The target is a thioredoxin family protein from Clostridia, and the sequence used here may be a single domain of it. The site combines a strand near its N-terminus with a helical surface and loop near its C-terminus, and the binder is a nanobody (VHH).

Target sequence: MKGENEKLNLEETMKVKVTIVTLKEPCSACLILNNLVKEIMAKLQNEFNNLDIQYLELSSLAKVHEIEGLEVEKFPAIIVNDEQVTAGELPDINYLISAIEWGSERHE

Starting nanobody: EVQLVESGGGLVQTGDSLRLSCAASGSGFEYWNMAWFRQAPGKQRELVARVSFREREYYADFAKVRFTISRDTAKQTVYLQMSSLRPEDTAVYYCAVNYPGTRYWGQGTQVTVSS

Nothing here comes from an assay: all structures and effects on binding are a model's predictions. Residues are numbered sequentially along each chain, without an antibody numbering scheme.

At the start, the nanobody's CDR3 and the framework just after it run alongside the target's N-terminal strand, pairing backbone to backbone with Glu4, Glu6 and Leu8. CDR1 and CDR2 cover the helical surface around target Tyr95, Ser98 and Trp102. Each design is made from the running best and compared with it, and every swap is in the binder.

The first design carries p.Gly101Leu in CDR3, where glycine makes backbone hydrogen bonds with target Leu8 and Glu101. The swap is predicted to boost binding, and this design becomes the running best. Leucine keeps those bonds and rests its side chain against target Phe48, while binder Gln107 loses touch with target Met1. The gain probably comes from covering a hydrophobic surface that glycine cannot reach.

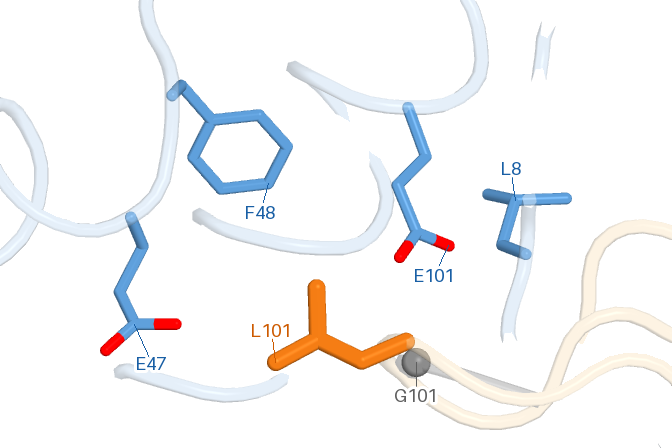
The swap p.Gly101Leu, with the old residue in gray, the new side chain in orange, and target Leu8, Glu47, Phe48 and Glu101 in blue. Throughout, dashed lines are the polar contacts of just the one model drawn; the text goes by what most predictions agree on, which may be fewer bonds.

Next, p.Tyr58Phe in CDR2 is paired with p.Leu101Phe. Tyr58 lies against target Trp102 and His107 and hydrogen-bonds to the latter's backbone, while Leu101 touches target Phe48. Predicted binding is about the same, so the running best stands. Phe58 retains only Trp102, whereas Phe101 spreads across target Glu47, Phe48 and Ile97. A loss at one position may offset a gain at the other, or neither may matter much.

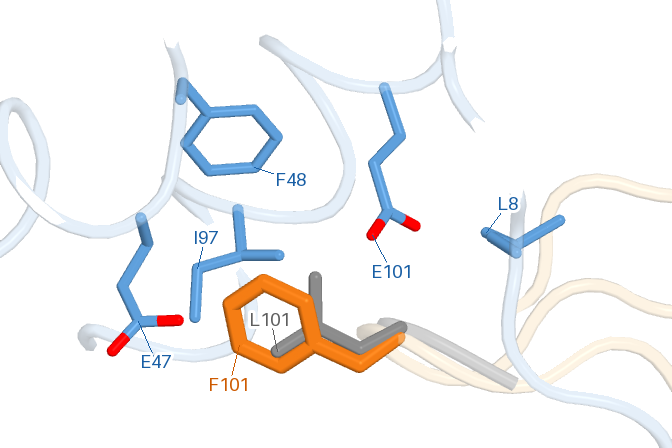
The swap p.Leu101Phe beside target Leu8, Glu47, Phe48, Ile97 and Glu101.

Neighbors in CDR3 change together in p.Tyr99Leu and p.Pro100Gly. Tyr99 has no lasting contact with the target, and Pro100 sits against target Asn94 and Ile97. The modelled interface improves, and both swaps are carried forward. Leu99 only grazes target Glu101, but the backbone of Gly100 hydrogen-bonds to it. The proline's packing disappears, as do some CDR2 contacts, including a salt bridge from binder Arg56 to target Asp82. A more flexible loop with a free backbone NH may settle better here, although the effects of the swaps cannot be separated.

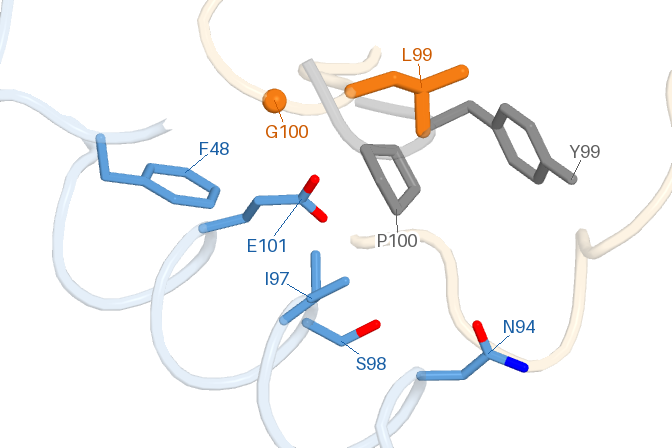
The swaps p.Tyr99Leu and p.Pro100Gly with target Phe48, Asn94, Ile97, Ser98 and Glu101.

The following design combines p.Asn33Tyr in CDR1 with p.Gly100Trp. Asn33 hydrogen-bonds to the backbone of target Ser98 and touches Trp102, and Gly100 bonds to target Glu101. The pair is computed to be strongly unfavorable and is dropped. The nanobody can no longer be placed reliably, so its new contacts are unknown. Large rings may simply not fit where small residues approach the helix closely.

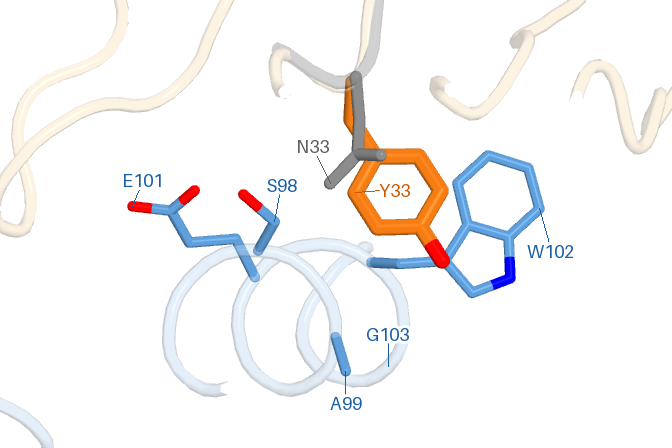
The swap p.Asn33Tyr, laid onto the earlier design's pose, near target Ser98, Ala99, Glu101 and Trp102.

Another design makes p.Gly100Ala and p.Thr102Gly in CDR3, where Gly100 bonds to target Glu101 and Thr102 leans on target Asn5. This is predicted to destabilize the complex greatly, and neither swap is kept. Ala100 merely brushes Glu101, and Gly102 skims target Glu6, Lys7 and Leu8. The nanobody shifts, and its Leu101 loses both the backbone bond to Leu8 and the contact with Phe48. Adding a methyl group at one position and flexibility at another may reshape the loop enough to unseat the residue between them.

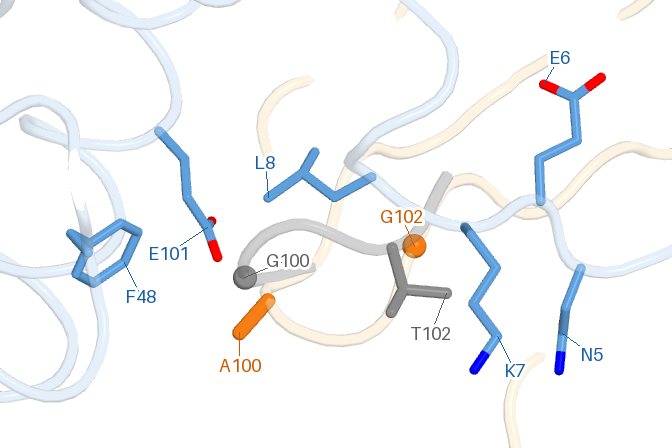
The swaps p.Gly100Ala and p.Thr102Gly with target Asn5, Glu6, Lys7, Leu8, Phe48 and Glu101.

Also in CDR3 are p.Asn98Asp and p.Tyr104Phe. Asn98 hydrogen-bonds to target Glu105, and Tyr104 rests on target Asn5. The design is expected to hurt binding and is set aside. Phe104 still touches Asn5, but Asp98 puts a negative charge close to Glu105. Repulsion is the likeliest cause, and a salt bridge gained between binder Arg50 and the same glutamate apparently does not compensate.

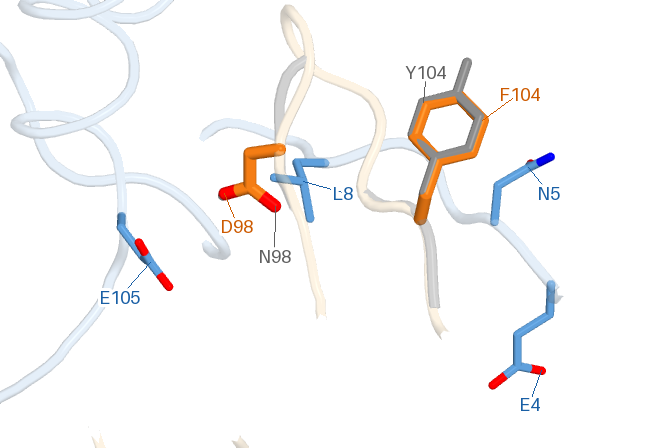
The swaps p.Asn98Asp and p.Tyr104Phe with target Glu4, Asn5, Leu8 and Glu105.

The swaps p.Tyr31Asn and p.Tyr58Val alter CDR1 and CDR2 at once. Tyr31 lies across target Asp92, Asn94 and Tyr95, hydrogen-bonding to Asp92 and, through its backbone, to Ser98. Tyr58 contacts target Trp102 and His107. The modelled interface deteriorates sharply, leaving the running best in place. No dependable binding arrangement emerges, perhaps because the smaller side chains give up packing on both sides of the helical patch.

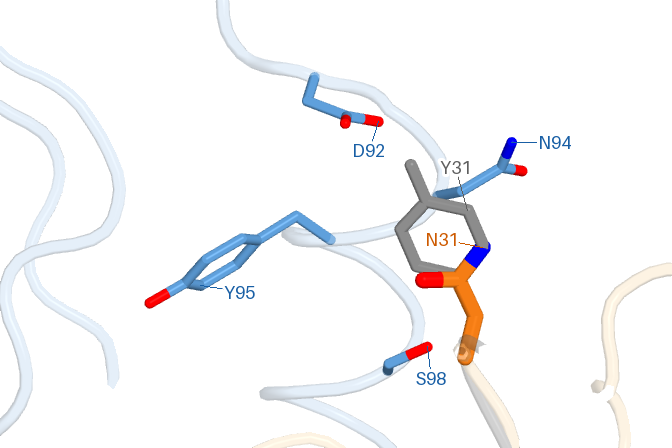
The swap p.Tyr31Asn, superimposed on the earlier design's pose, with target Asp92, Asn94, Tyr95 and Ser98.

The next pair is p.Asn33Gln and p.Asn98Leu. Asn33 meets the backbone of target Ser98 and the side of Trp102, while Asn98 bonds to target Glu105. Together the swaps are predicted to diminish binding greatly, and they are discarded. The model cannot settle on a placement, so any reason is tentative. Glutamine may be too long to reproduce the bond to Ser98, and leucine's side chain cannot hydrogen-bond at all.

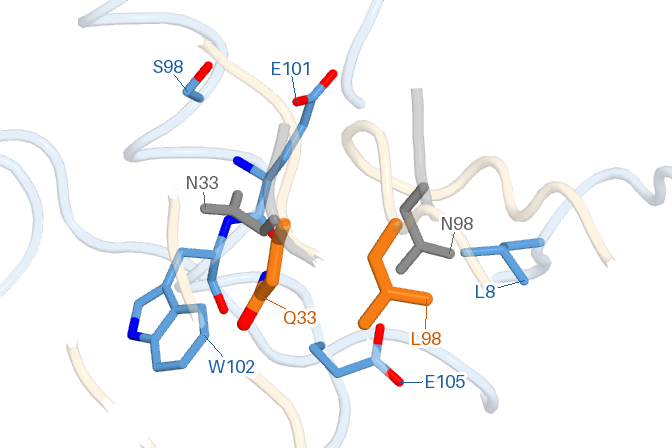
The swaps p.Asn33Gln and p.Asn98Leu, laid onto the earlier design's pose, with target Leu8, Ser98, Glu101, Trp102 and Glu105.

Back in CDR3, p.Leu101Met accompanies p.Arg103Val. Leu101 pairs with the backbone of target Leu8 and touches Phe48. Arg103 pairs with the backbone of target Glu6, lies against Leu8 and forms a salt bridge with Glu105. The design is computed to be highly unfavorable and is not kept. The nanobody moves, leaving Met101 in glancing contact with target Lys7 and Val103 against Glu6 and Leu8, with neither backbone bond intact. Loss of this strand pairing plausibly explains the result, though either swap could trigger it.

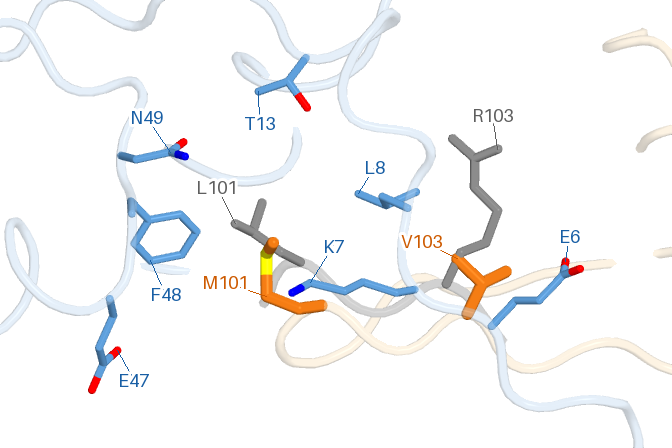
The swaps p.Leu101Met and p.Arg103Val with target residues including Glu6, Lys7, Leu8 and Phe48.

A single swap, p.Thr102Arg, replaces the CDR3 threonine that rests on target Asn5. Predicted binding is essentially unchanged, and threonine stays. Arg102 hydrogen-bonds to Asn5 and stretches along target Glu6 and Lys7. These added contacts may only repay the cost of ordering and partly desolvating a long, charged side chain.

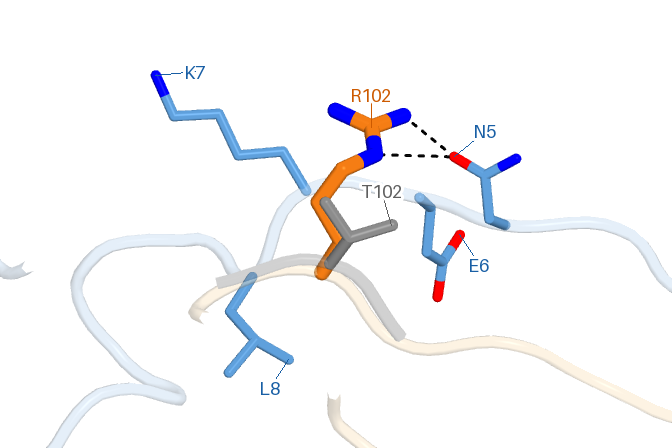
The swap p.Thr102Arg alongside target Asn5, Glu6, Lys7 and Leu8.

Then come p.Tyr31Trp and p.Arg103Lys. Tyr31 covers target Asp92, Asn94 and Tyr95, and Arg103 engages target Glu6, Leu8 and Glu105. The pair is computed to be about neutral, so the running best is retained. Trp31 covers the same patch without the hydrogen bond to Asp92. Lys103 keeps the backbone bond and salt bridge while leaning on Glu6 instead of Leu8. Each replacement seems to preserve the chemistry that matters: a ring at 31 and a long, positive side chain at 103.

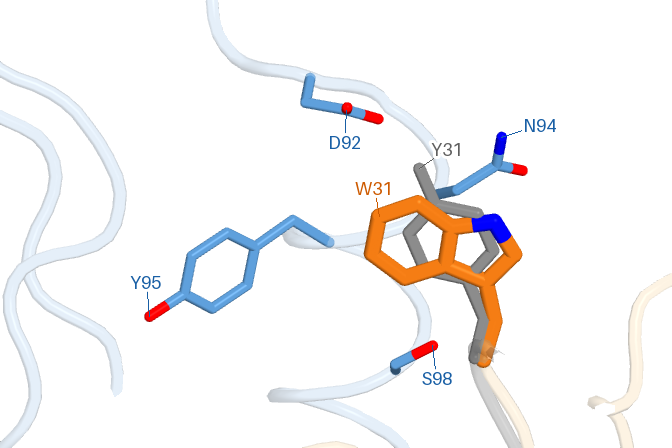
The swap p.Tyr31Trp with target Asp92, Asn94, Tyr95 and Ser98.

Within CDR2, p.Arg54Leu joins p.Tyr58Glu. Arg54 forms a salt bridge with target Glu83 and both touches and hydrogen-bonds to Tyr95, while Tyr58 lies on target Trp102 and His107. The design is predicted to stabilize the complex and becomes the running best. Leu54 stays against Tyr95, and Glu58 keeps the tyrosine's partners while adding a hydrogen bond to His107. Binder Arg50 gains a salt bridge to target Glu105 and a bond to the backbone of Arg106, as binder Asn98 and Arg103 release Glu105. The benefit may lie in this reorganized polar network, in a nonpolar neighbor for Tyr95, or in both.

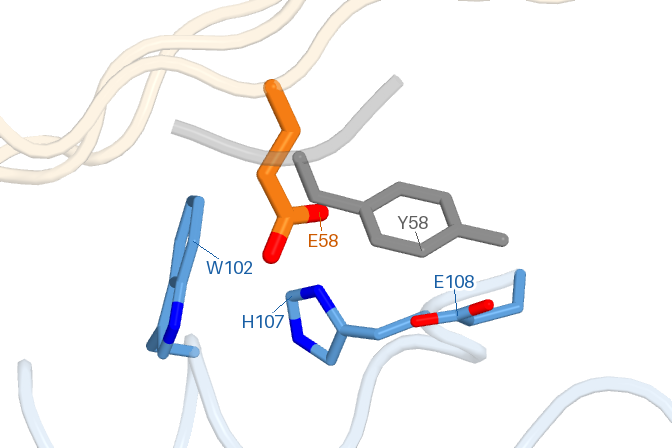
The swap p.Tyr58Glu with target Trp102, His107 and Glu108.

The swap p.Leu99Arg changes a CDR3 residue that hardly reaches target Glu101. It is expected neither to help nor to hurt binding, and leucine remains. Arginine makes the same faint contact, which suggests that an opposite charge adds little unless it is positioned to form a salt bridge.

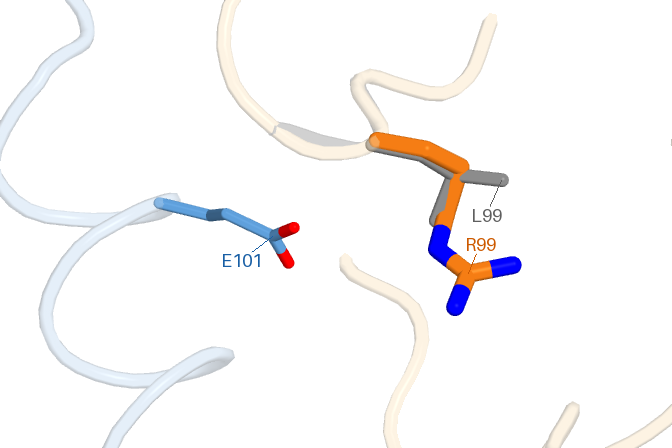
The swap p.Leu99Arg near target Glu101.

Another design pairs p.Arg50Asn in CDR2 with p.Arg103Leu. Arg50 lies against target Trp102 and His107, forms a salt bridge with Glu105 and bonds to the backbone of Arg106. Arg103 holds target Glu6 and Leu8. The swaps are predicted to diminish binding severely and are dropped. There is no trustworthy structure to inspect, but asparagine is probably too short to replace Arg50, and removing both positive charges may suit this acidic surface poorly.

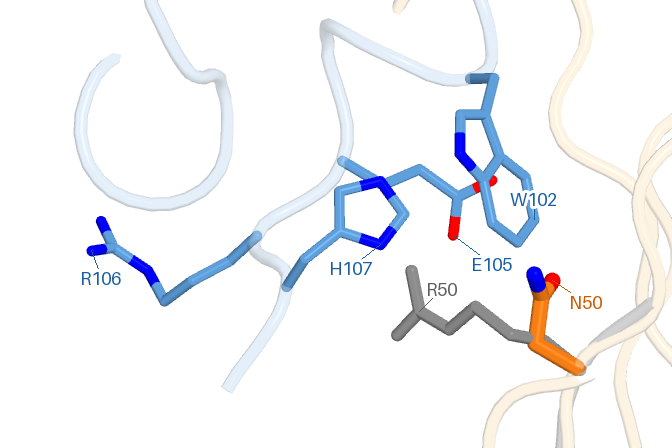
The swap p.Arg50Asn, superimposed on the earlier design's pose, with target Trp102, Glu105, Arg106 and His107.

In CDR3, p.Leu101Phe now comes with p.Arg103Tyr. Leu101 touches target Phe48 and pairs with the backbone of Leu8, while Arg103 touches Leu8 and pairs with target Glu6. The modelled interface deteriorates greatly, and the running best stands. Phe101 contacts target Leu10, Phe48 and Ser104, and Tyr103 touches Glu6 and hydrogen-bonds to target Glu105, but the backbone pairing at both positions is gone. Since Phe101 is tolerated in an earlier design, suspicion falls on Tyr103 or on the combination.

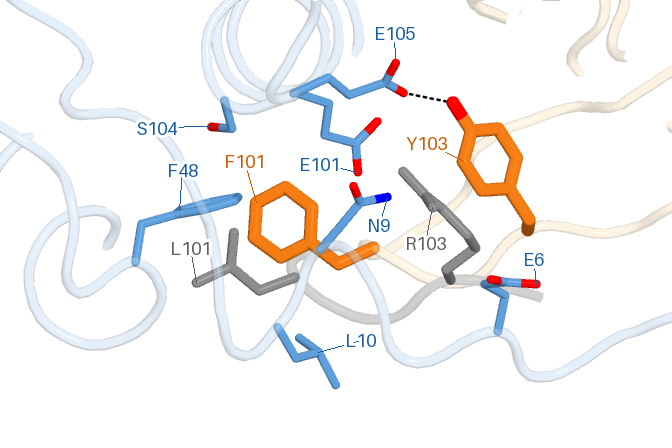
The swaps p.Leu101Phe and p.Arg103Tyr with target residues including Glu6, Leu10, Phe48, Ser104 and Glu105.

The swap p.Tyr31Asn returns, this time with p.Tyr104Arg. Tyr31 spans target Asp92, Asn94 and Tyr95, and Tyr104 touches target Asn5. The design is computed to be unfavorable and is not adopted. Arg104 hydrogen-bonds to Asn5, but Asn31 keeps only the backbone bond to target Ser98. Lost aromatic packing is a likely cause, as both designs with asparagine here fare worse while the one with tryptophan holds level.

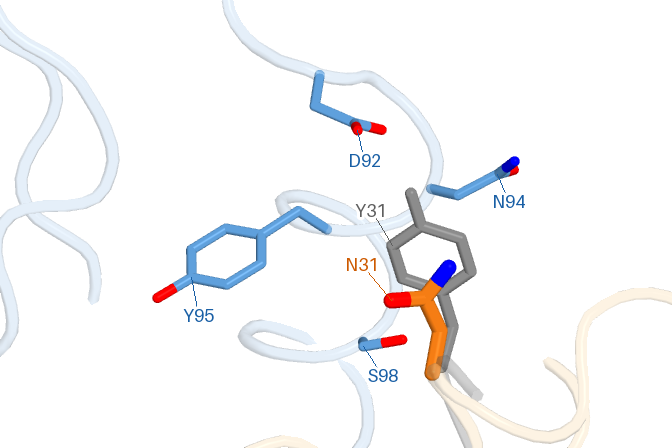
The swap p.Tyr31Asn with target Asp92, Asn94, Tyr95 and Ser98.

The best design overall carries p.Arg54Leu, p.Tyr58Glu, p.Tyr99Leu, p.Pro100Gly and p.Gly101Leu. It is predicted to bind far better than the starting nanobody, and its interface is modelled with confidence.

Final nanobody: EVQLVESGGGLVQTGDSLRLSCAASGSGFEYWNMAWFRQAPGKQRELVARVSFLEREEYADFAKVRFTISRDTAKQTVYLQMSSLRPEDTAVYYCAVNLGLTRYWGQGTQVTVSS

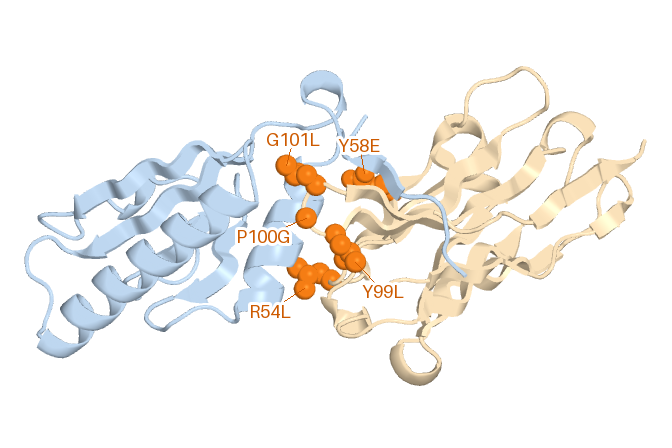
The whole final complex, with the target in pale blue, the binder in pale orange and the side chains that differ from the start as orange spheres.

Against this target, the predictions favor a binder whose backbone at 101, 103 and 105 pairs with target Leu8, Glu6 and Glu4. They favor a hydrophobic side chain at 101 that reaches target Phe48, with leucine the only gain traced to a single swap. Glycine suits 100, and arginine or lysine suits 103, while 99 and 102 accept arginine without benefit.

On the helical side, the predictions favor an aromatic residue at binder position 31, asparagine at 33 and 98, and arginine at 50 reaching target Trp102 and Glu105. They also favor Leu54 against target Tyr95 together with Glu58 beside target His107. The warnings come from paired swaps, so individual blame is uncertain, but the predictions argue against larger residues at 33 and 100, an acid at 98 next to target Glu105, uncharged replacements at 50 and 103, and any change that pulls CDR3 off the target's strand.